# Shaping a nanobody against LexA

How does a binder cover exposed leucines and aromatic rings while satisfying the polar groups among them? That is the problem at this site on a bacterial LexA repressor DNA-binding domain-containing protein, where helices and a loop present greasy side chains beside charges and open backbone.

Target sequence: MKPPYTERQGQFLAYLYQYSLLNGCAPSEADMQQFFQVTPPTVHQMVLTLERRGFIRRVPGQARSITLTVPPESLPSLRRPQDRASKQEI

Starting nanobody: EVQLVESGGGLVQPGGSLTLSCAASGSTSPIYAGAWYRQAPGKKRELVAGILTGDITMYADSVKGRFTISRDNAKNSVYLQMNSLRAEDTAVYYCAVTLESDLFRLHWGQGTLVTVSS

Here is the predicted structure of the unmutated complex.
């Protein structure tokens, strides 16, 4: 059965969850821009879309307030943005 | 009951290398995500490296290019390769994992001391 969100939306949701798991707080929109290598308007539009679709909640105007409403076990694995991107800095 | 066993810490000269290992036992659940944190005396604990689903990794800026996190799912283990060690890397290093059976909880090891001194 296919998930209710697009593949790209699933990647954003998976990042939101896993970032929060390791850091103890939600990512900022700037963190998402950096991770996904996309512009600020693109991130903001994605956040609004996820909220409208009921996949997240947030407090407008409050940084790092995003919480997921979807079960974490339903989320996809993250995809690598490019081959060995994290290792290229060695 | 899940237990994390850390190993590989010790005393090393600046420029040296160590490999930290962390094995999860007491559960058959696969590791969902793993991480290494460190805490130096008088400082707050900080995330050093994380390994997420899809083997996506993240690193603190202070260790990028020197440290590599990896895992072996068959052994339910997470590793931290530390190269080009500096005195400022001296800390107690903690392994933490989230298991697929409990996605809302980090399980923590007891810590392993790494000392970088000439």
């Amino acid at each position: 059965m296919k998930p209710p969100y697009t593949e790209r939306q699933g990647q954003f949701l998976a990042y939101l969850y896993q970032y929060s798991l390791l850091n103890g707080c939600a990512p900022s929109e700037a963190d998402m821009q950096q991770f996904f290598q996309v512009t600020p308007p693109t991130v903001h539009q994605m956040v609004l879309t996820l909220e409208r679709r009921g996949f997240i909640r947030r407090v407008p105007g409050q940084a790092r307030s995003i919480t997921l409403t979807v079960p974490p076990e339903s989320l996809p694995s993250l995809r690598r943005p490019q081959d060995r991107a994290s290792k290229q800095e060695i | 009951e899940v237990q994390l066993v850390e190993s590989g810490g010790g005393l090393v000269q600046p420029g040296g290398s160590l490999t930290l290992s962390c094995a999860a036992s007491g559960s058959t659940s696969p590791i969902y995500a793993g991480a290494w944190y460190r805490q130096a005396p008088g400082k707050k604990r900080e995330l050093v490296a994380g390994i997420l689903t899809g083997d996506i990794t993240m690193y603190a800026d202070s260790v990028k290019g020197r440290f590599t996190i990896s895992r072996d799912n068959a052994k339910n283990s997470v590793y931290l390769q530390m190269n080009s060690l500096r005195a400022e890397d001296t800390a107690v290093y903690y392994c933490a994992v989230t298991l697929e059976s409990d996605l809302f909880r980090l399980h923590w090891g007891q810590g392993t001391l790494v000392t970088v001194s000439s």

Numbering runs sequentially along each chain, without an antibody scheme. Every structure here, and every gain, loss or tie, is computed rather than measured. Each trial edits the running best and is compared with it.

## Trial 1: G54Y and I56M

In the binder's CDR2, Gly54 grazes target Ser77 and Leu78, while Ile56 rests against target Phe35, Leu78, Arg79 and Arg80. If we swap in G54Y and I56M, does the hold change?

Result: Yes, the predicted hold is far weaker. No reliable pose emerges, and the two edits' effects cannot be separated.

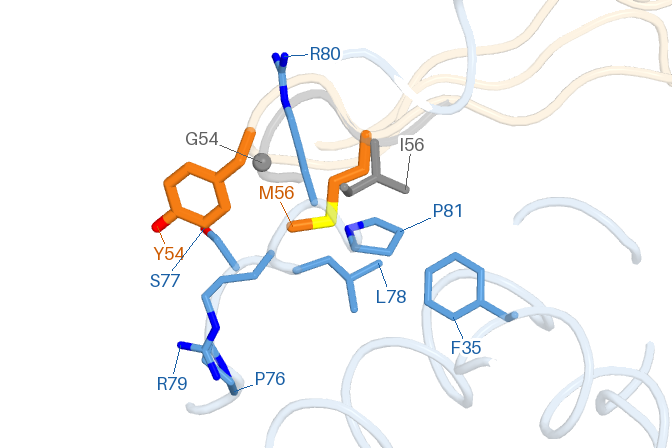
G54Y and I56M laid onto the earlier pose near target Phe35 and Leu78, with old side chains gray, new ones orange and target residues blue. Throughout, dashed lines are the polar contacts of just the one model drawn; some don't hold up in repeat predictions, and the text doesn't count them.

## Trial 2: I56Y

Binder Ile56 spans target Phe35 and the Leu78 to Arg80 loop. After I56Y, how well does the nanobody bind?

Result: Less well, by prediction. Tyr56 meets target Gln34 and Phe35 but leaves the loop. The pose shifts, costing binder Tyr32 some packing and Thr53 a backbone hydrogen bond, which may explain the decline.

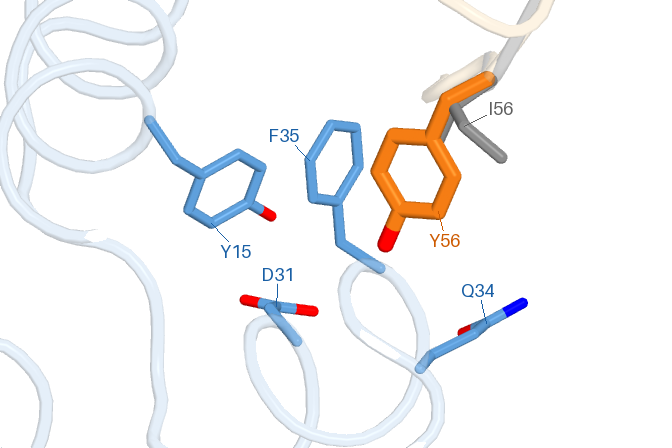
I56Y near target Gln34 and Phe35, with the old binder laid onto the new pose.

## Trial 3: D55T

Asp55 in CDR2 has no steady target contact. With D55T, would the binder hold more firmly?

Result: No, it is predicted to hold far less firmly, with no dependable pose. Contacts do not explain this; aspartate may support the shape of the CDR2 turn.

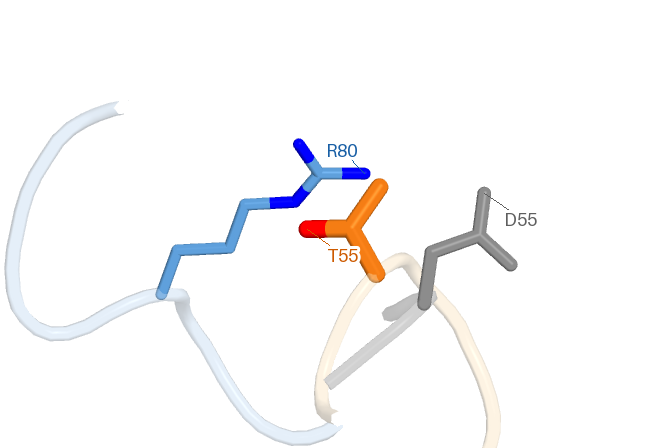
D55T laid onto the earlier pose near target Arg80.

## Trial 4: G54L

Binder Gly54 just brushes target Ser77 and Leu78. Before G54L goes on an order sheet, does it hurt binding?

Result: Yes, predicted binding suffers greatly, and no convincing pose remains. Both variants that enlarge this position fare badly, suggesting that the turn needs glycine's small size or backbone freedom.

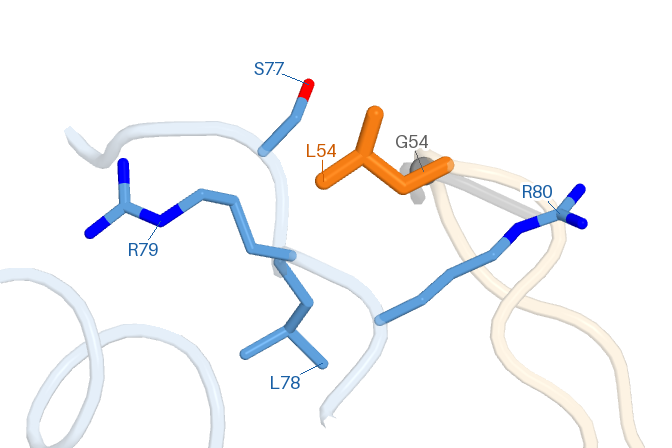
G54L laid onto the earlier pose beside target Ser77 and Leu78.

## Trial 5: F104R

Phe104 in CDR3 lies against target Pro72. If we swap in F104R, does the binder hold any differently?

Result: Yes, the modelled hold is far better, and F104R is carried forward. Arg104 keeps the proline contact, though binder Ile56 loses target Arg79. No new contact explains the gain, but a polar, positive side chain plausibly suits nearby target Glu73 better than a phenyl ring.

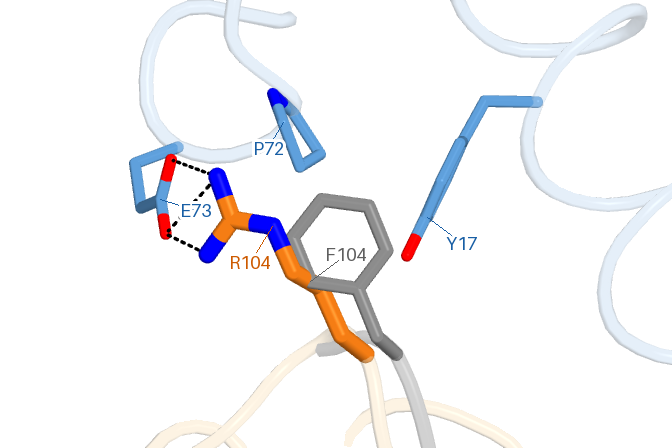
F104R beside target Tyr17, Pro72 and Glu73.

## Trial 6: I56H

Binder Ile56 now touches target Phe35 and Arg80. How well does the nanobody bind after I56H?

Result: Far less well, the prediction says. With no trustworthy pose, contacts cannot tell us why histidine fares poorly in this sequence.

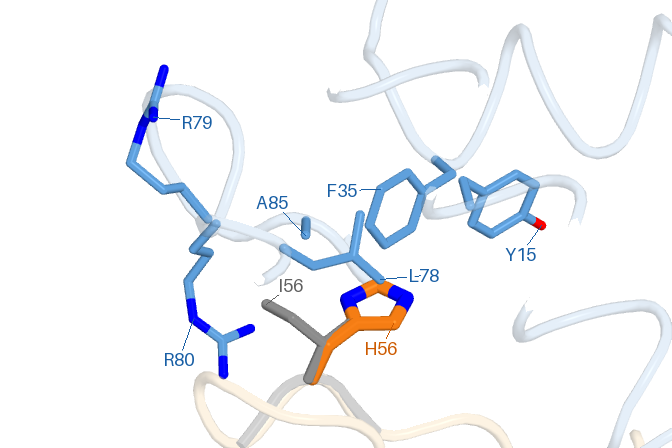
I56H laid onto the earlier pose near target Phe35 and Arg80.

## Trial 7: L52D

Leu52 in CDR2 nestles among target Gln18, Leu22 and Leu78. Would L52D give a firmer hold?

Result: No, a far weaker one is expected, and the binder finds no reliable pose. Burying a carboxylate between two leucines probably strips it of water without offering a partner.

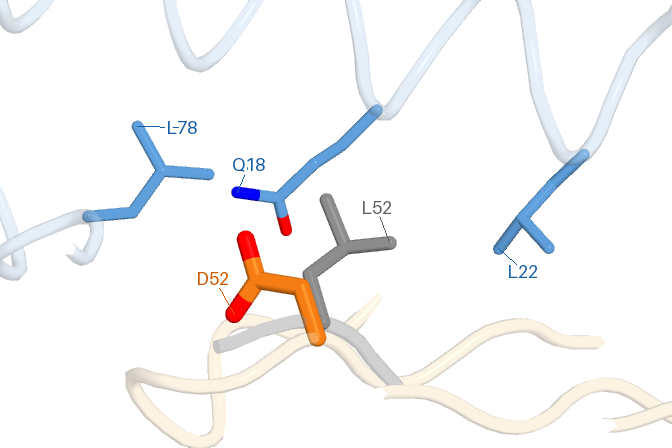
L52D laid onto the earlier pose among target Gln18, Leu22 and Leu78.

## Trial 8: T98F and L103Y

In CDR3, Thr98 touches target Leu21. Leu103 lies against target Pro72 and Glu73, and its backbone hydrogen-bonds to target Tyr17. Do T98F and L103Y hurt binding?

Result: Yes, computed binding suffers badly. Phe98 reaches target Gln18, Leu21 and Leu22, but Tyr103 trades its contacts for target Pro76 and Ser77. Binder Tyr32, Ala35 and Leu52 each lose an interaction, so the added bulk may disturb the wider fit.

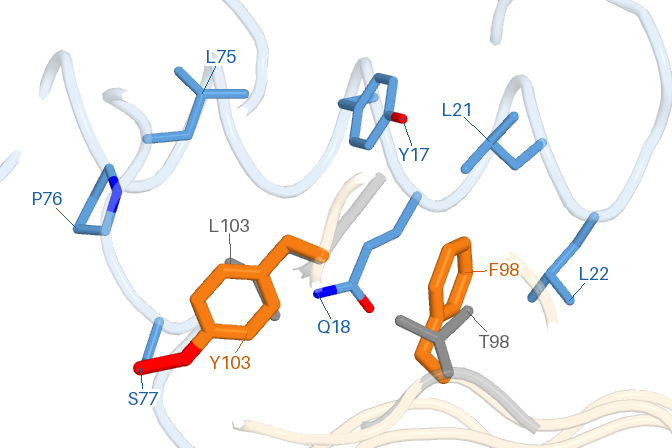
T98F and L103Y near target Leu21 and Pro76, with the old binder laid onto the new pose.

## Trial 9: P30S and T53S

Pro30 in CDR1 makes no lasting contact. Thr53 in CDR2 touches target Gln18 and Ser77, hydrogen-bonding to Gln18 and the target's Leu78 backbone. If both become serine, does the hold change?

Result: Yes, it is predicted to weaken. Ser53 keeps the hydrogen bonds but loses packing against Gln18, while Ser30 stays unengaged. Threonine's methyl group, proline's rigidity or both may matter.

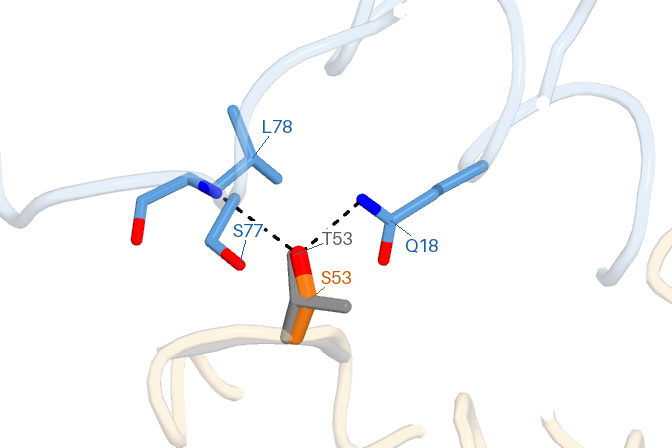
T53S beside target Gln18, Ser77 and Leu78.

## Trial 10: A33V

Ala33 in CDR1 only skims target Leu21. After A33V, how well does the nanobody bind?

Result: Better, by prediction, so A33V joins the running best. Val33 presses against target Gln18 and Leu22, and binder Ile56 regains target Leu78. The two extra methyl groups likely fill spare room against the helix.

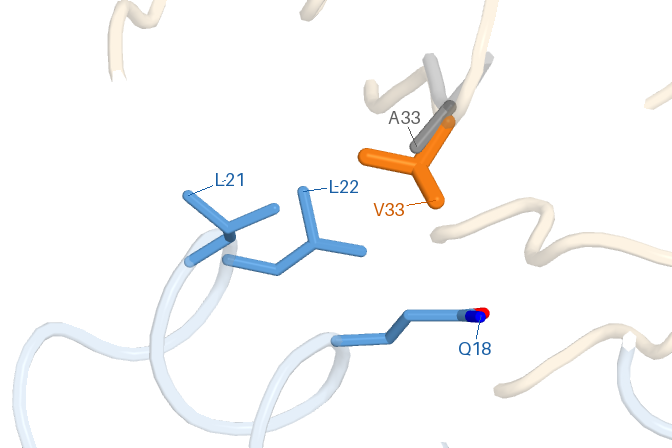
A33V beside target Gln18, Leu21 and Leu22.

## Trial 11: Y32F and M58V

Tyr32 in CDR1 covers target Tyr17, Gln18 and Leu21 and hydrogen-bonds to Gln18. Met58 in CDR2 grazes target Tyr19 and Asn23. With Y32F and M58V, would the binder hold more firmly?

Result: No, less firmly in the model. Phe32 keeps the packing without the hydrogen bond, Val58 makes no steady contact, and binder Val33 loses target Leu22. The missing hydroxyl is a plausible cause, though neither edit is isolated.

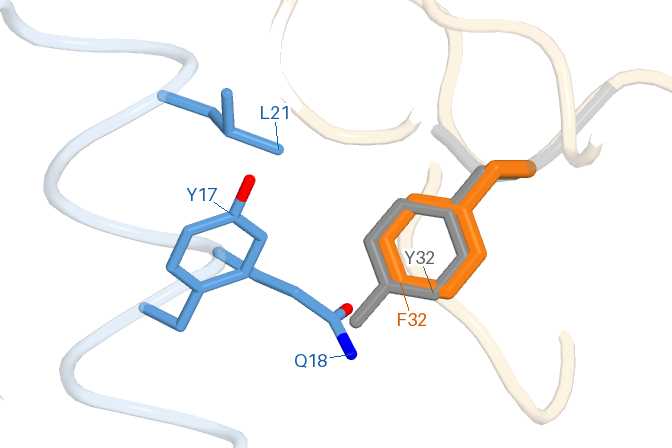
Y32F against target Tyr17, Gln18 and Leu21.

## Trial 12: T98R

Binder Thr98 sits against target Leu21. Before we order T98R, does it hurt binding?

Result: Yes, predicted binding suffers. Arg98 still touches Leu21, and binder Leu47 and Met58 replace Ala35 against target Leu22. However, binder Leu103 loses its hydrogen bond and Arg104 its proline contact, suggesting that a large residue here unsettles CDR3.

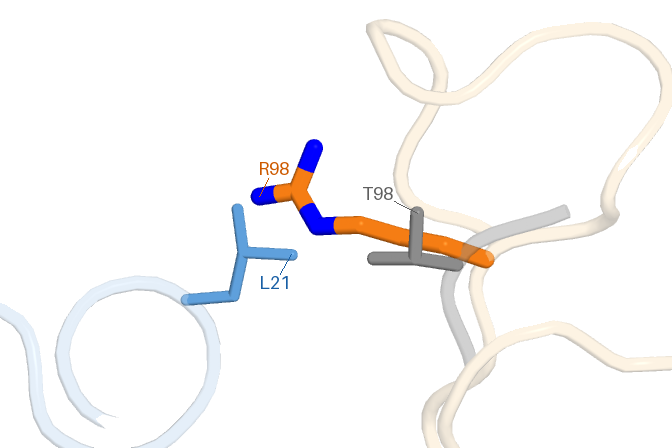
T98R beside target Leu21.

## Trial 13: I56H and E100Y

Binder Ile56 contacts target Phe35, Leu78, Arg79 and Arg80, while Glu100 in CDR3 has no steady partner. If we swap in I56H and E100Y, does the hold change?

Result: Yes, the predicted hold improves, and both edits are kept. His56 touches target Phe35, Leu78, Arg79 and Pro81 and hydrogen-bonds to the Arg79 backbone. Binder Leu52 gains target Tyr15, while Tyr100 makes no lasting contact. Since I56H alone fares badly in trial 6, its effect seems to depend on Val33, Tyr100 or both.

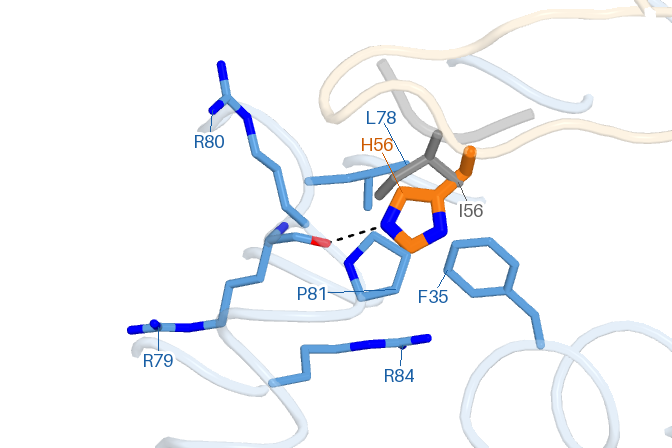
I56H among target Phe35, Leu78, Arg79 and Pro81.

## Trial 14: R104H

Binder Arg104 rests on target Pro72 and now forms a salt bridge with target Glu73. How well does the nanobody bind after R104H?

Result: About as well, by prediction, so Arg104 stays. His104 keeps the packing and hydrogen-bonds to Glu73, suggesting that a polar partner can suffice without a full charge.

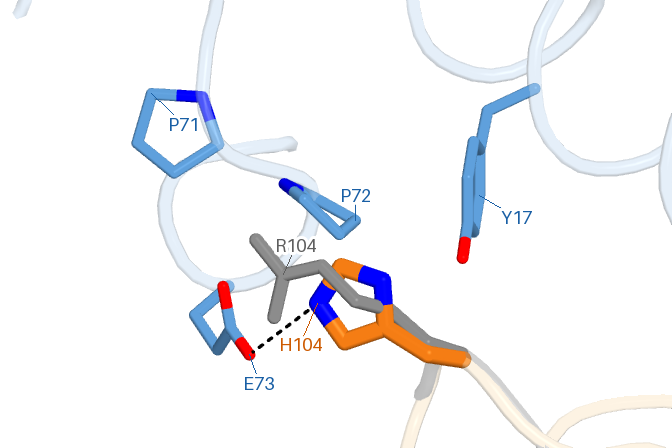
R104H beside target Pro72 and Glu73.

## Trial 15: A35M

Ala35 in CDR1 touches target Leu22. Would A35M make the hold firmer?

Result: No, the computed hold is weaker. Met35 still meets Leu22, but neighboring contacts rearrange, with target Tyr15 passing from binder Leu52 to Met58. The longer side chain may crowd an already snug fit.

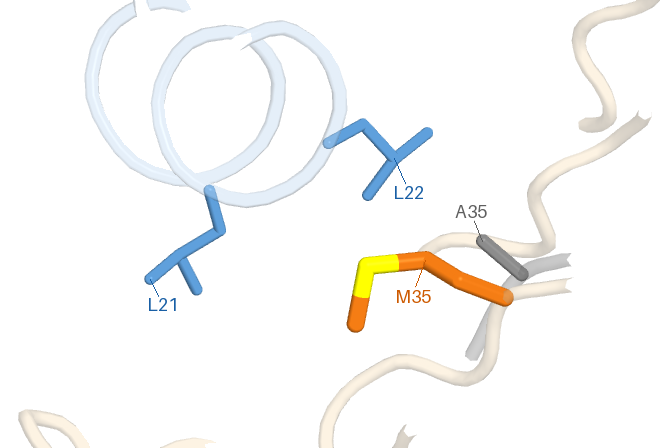
A35M beside target Leu21 and Leu22.

## Trial 16: H56F

Binder His56 lies against target Phe35, Leu78, Arg79 and Pro81, hydrogen-bonding to the Arg79 backbone. Does H56F hurt binding?

Result: No, it is predicted to be essentially neutral, and His56 stays. Phe56 loses the hydrogen bond and exchanges target Pro81 for Arg80. Hydrophobic packing may make up the difference.

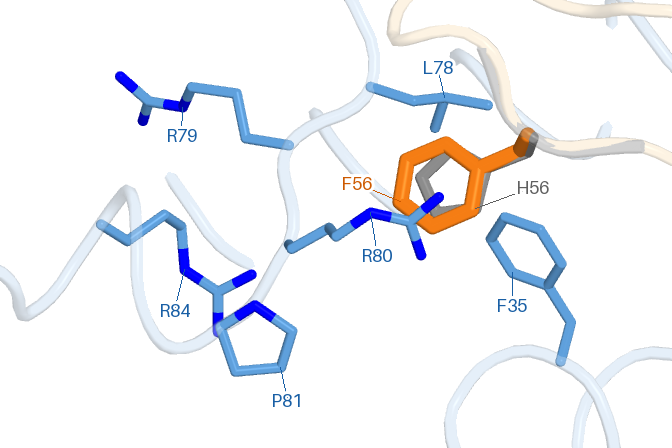
H56F among target Phe35, Leu78, Arg79 and Arg80.

## What this target wants

The overall best carries A33V, I56H, E100Y and F104R, and is predicted to bind far better than the start.

Final sequence: EVQLVESGGGLVQPGGSLTLSCAASGSTSPIYVGAWYRQAPGKKRELVAGILTGDHTMYADSVKGRFTISRDNAKNSVYLQMNSLRAEDTAVYYCAVTLYSDLRRLHWGQGTLVTVSS

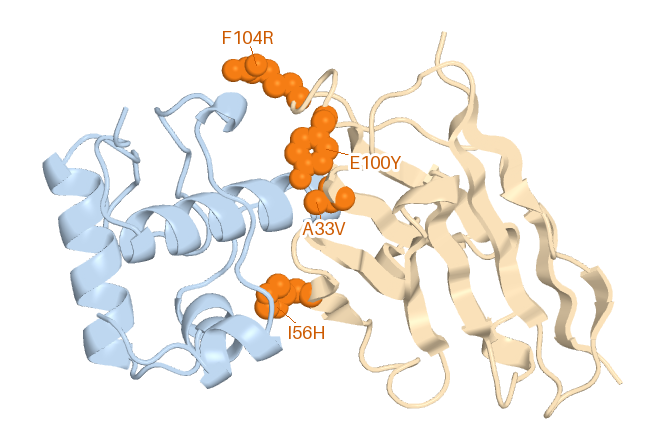
The final complex, with the target pale blue, the binder pale orange and side chains that differ from the start as orange spheres.

Against the target helix bearing Gln18, Leu21 and Leu22, the predictions favor closely fitted hydrophobic groups from binder Val33, Ala35 and Leu52, with a compact Thr98. Hydrogen bonds surround them: binder Tyr32 and Thr53 engage target Gln18, framework Tyr37 reaches the target's Leu22 backbone, and the binder's Leu103 backbone meets target Tyr17.

Beside target Pro72 and Glu73, they favor arginine or histidine at binder position 104, offering both packing and a polar partner. Position 56 does best spanning target Phe35 and the Leu78 loop, with histidine or phenylalanine serving once Val33 and Tyr100 are present.

They also favor keeping the binder's Gly54 and Asp55, and avoiding a negative charge at position 52 or bulky side chains at 35 and 98.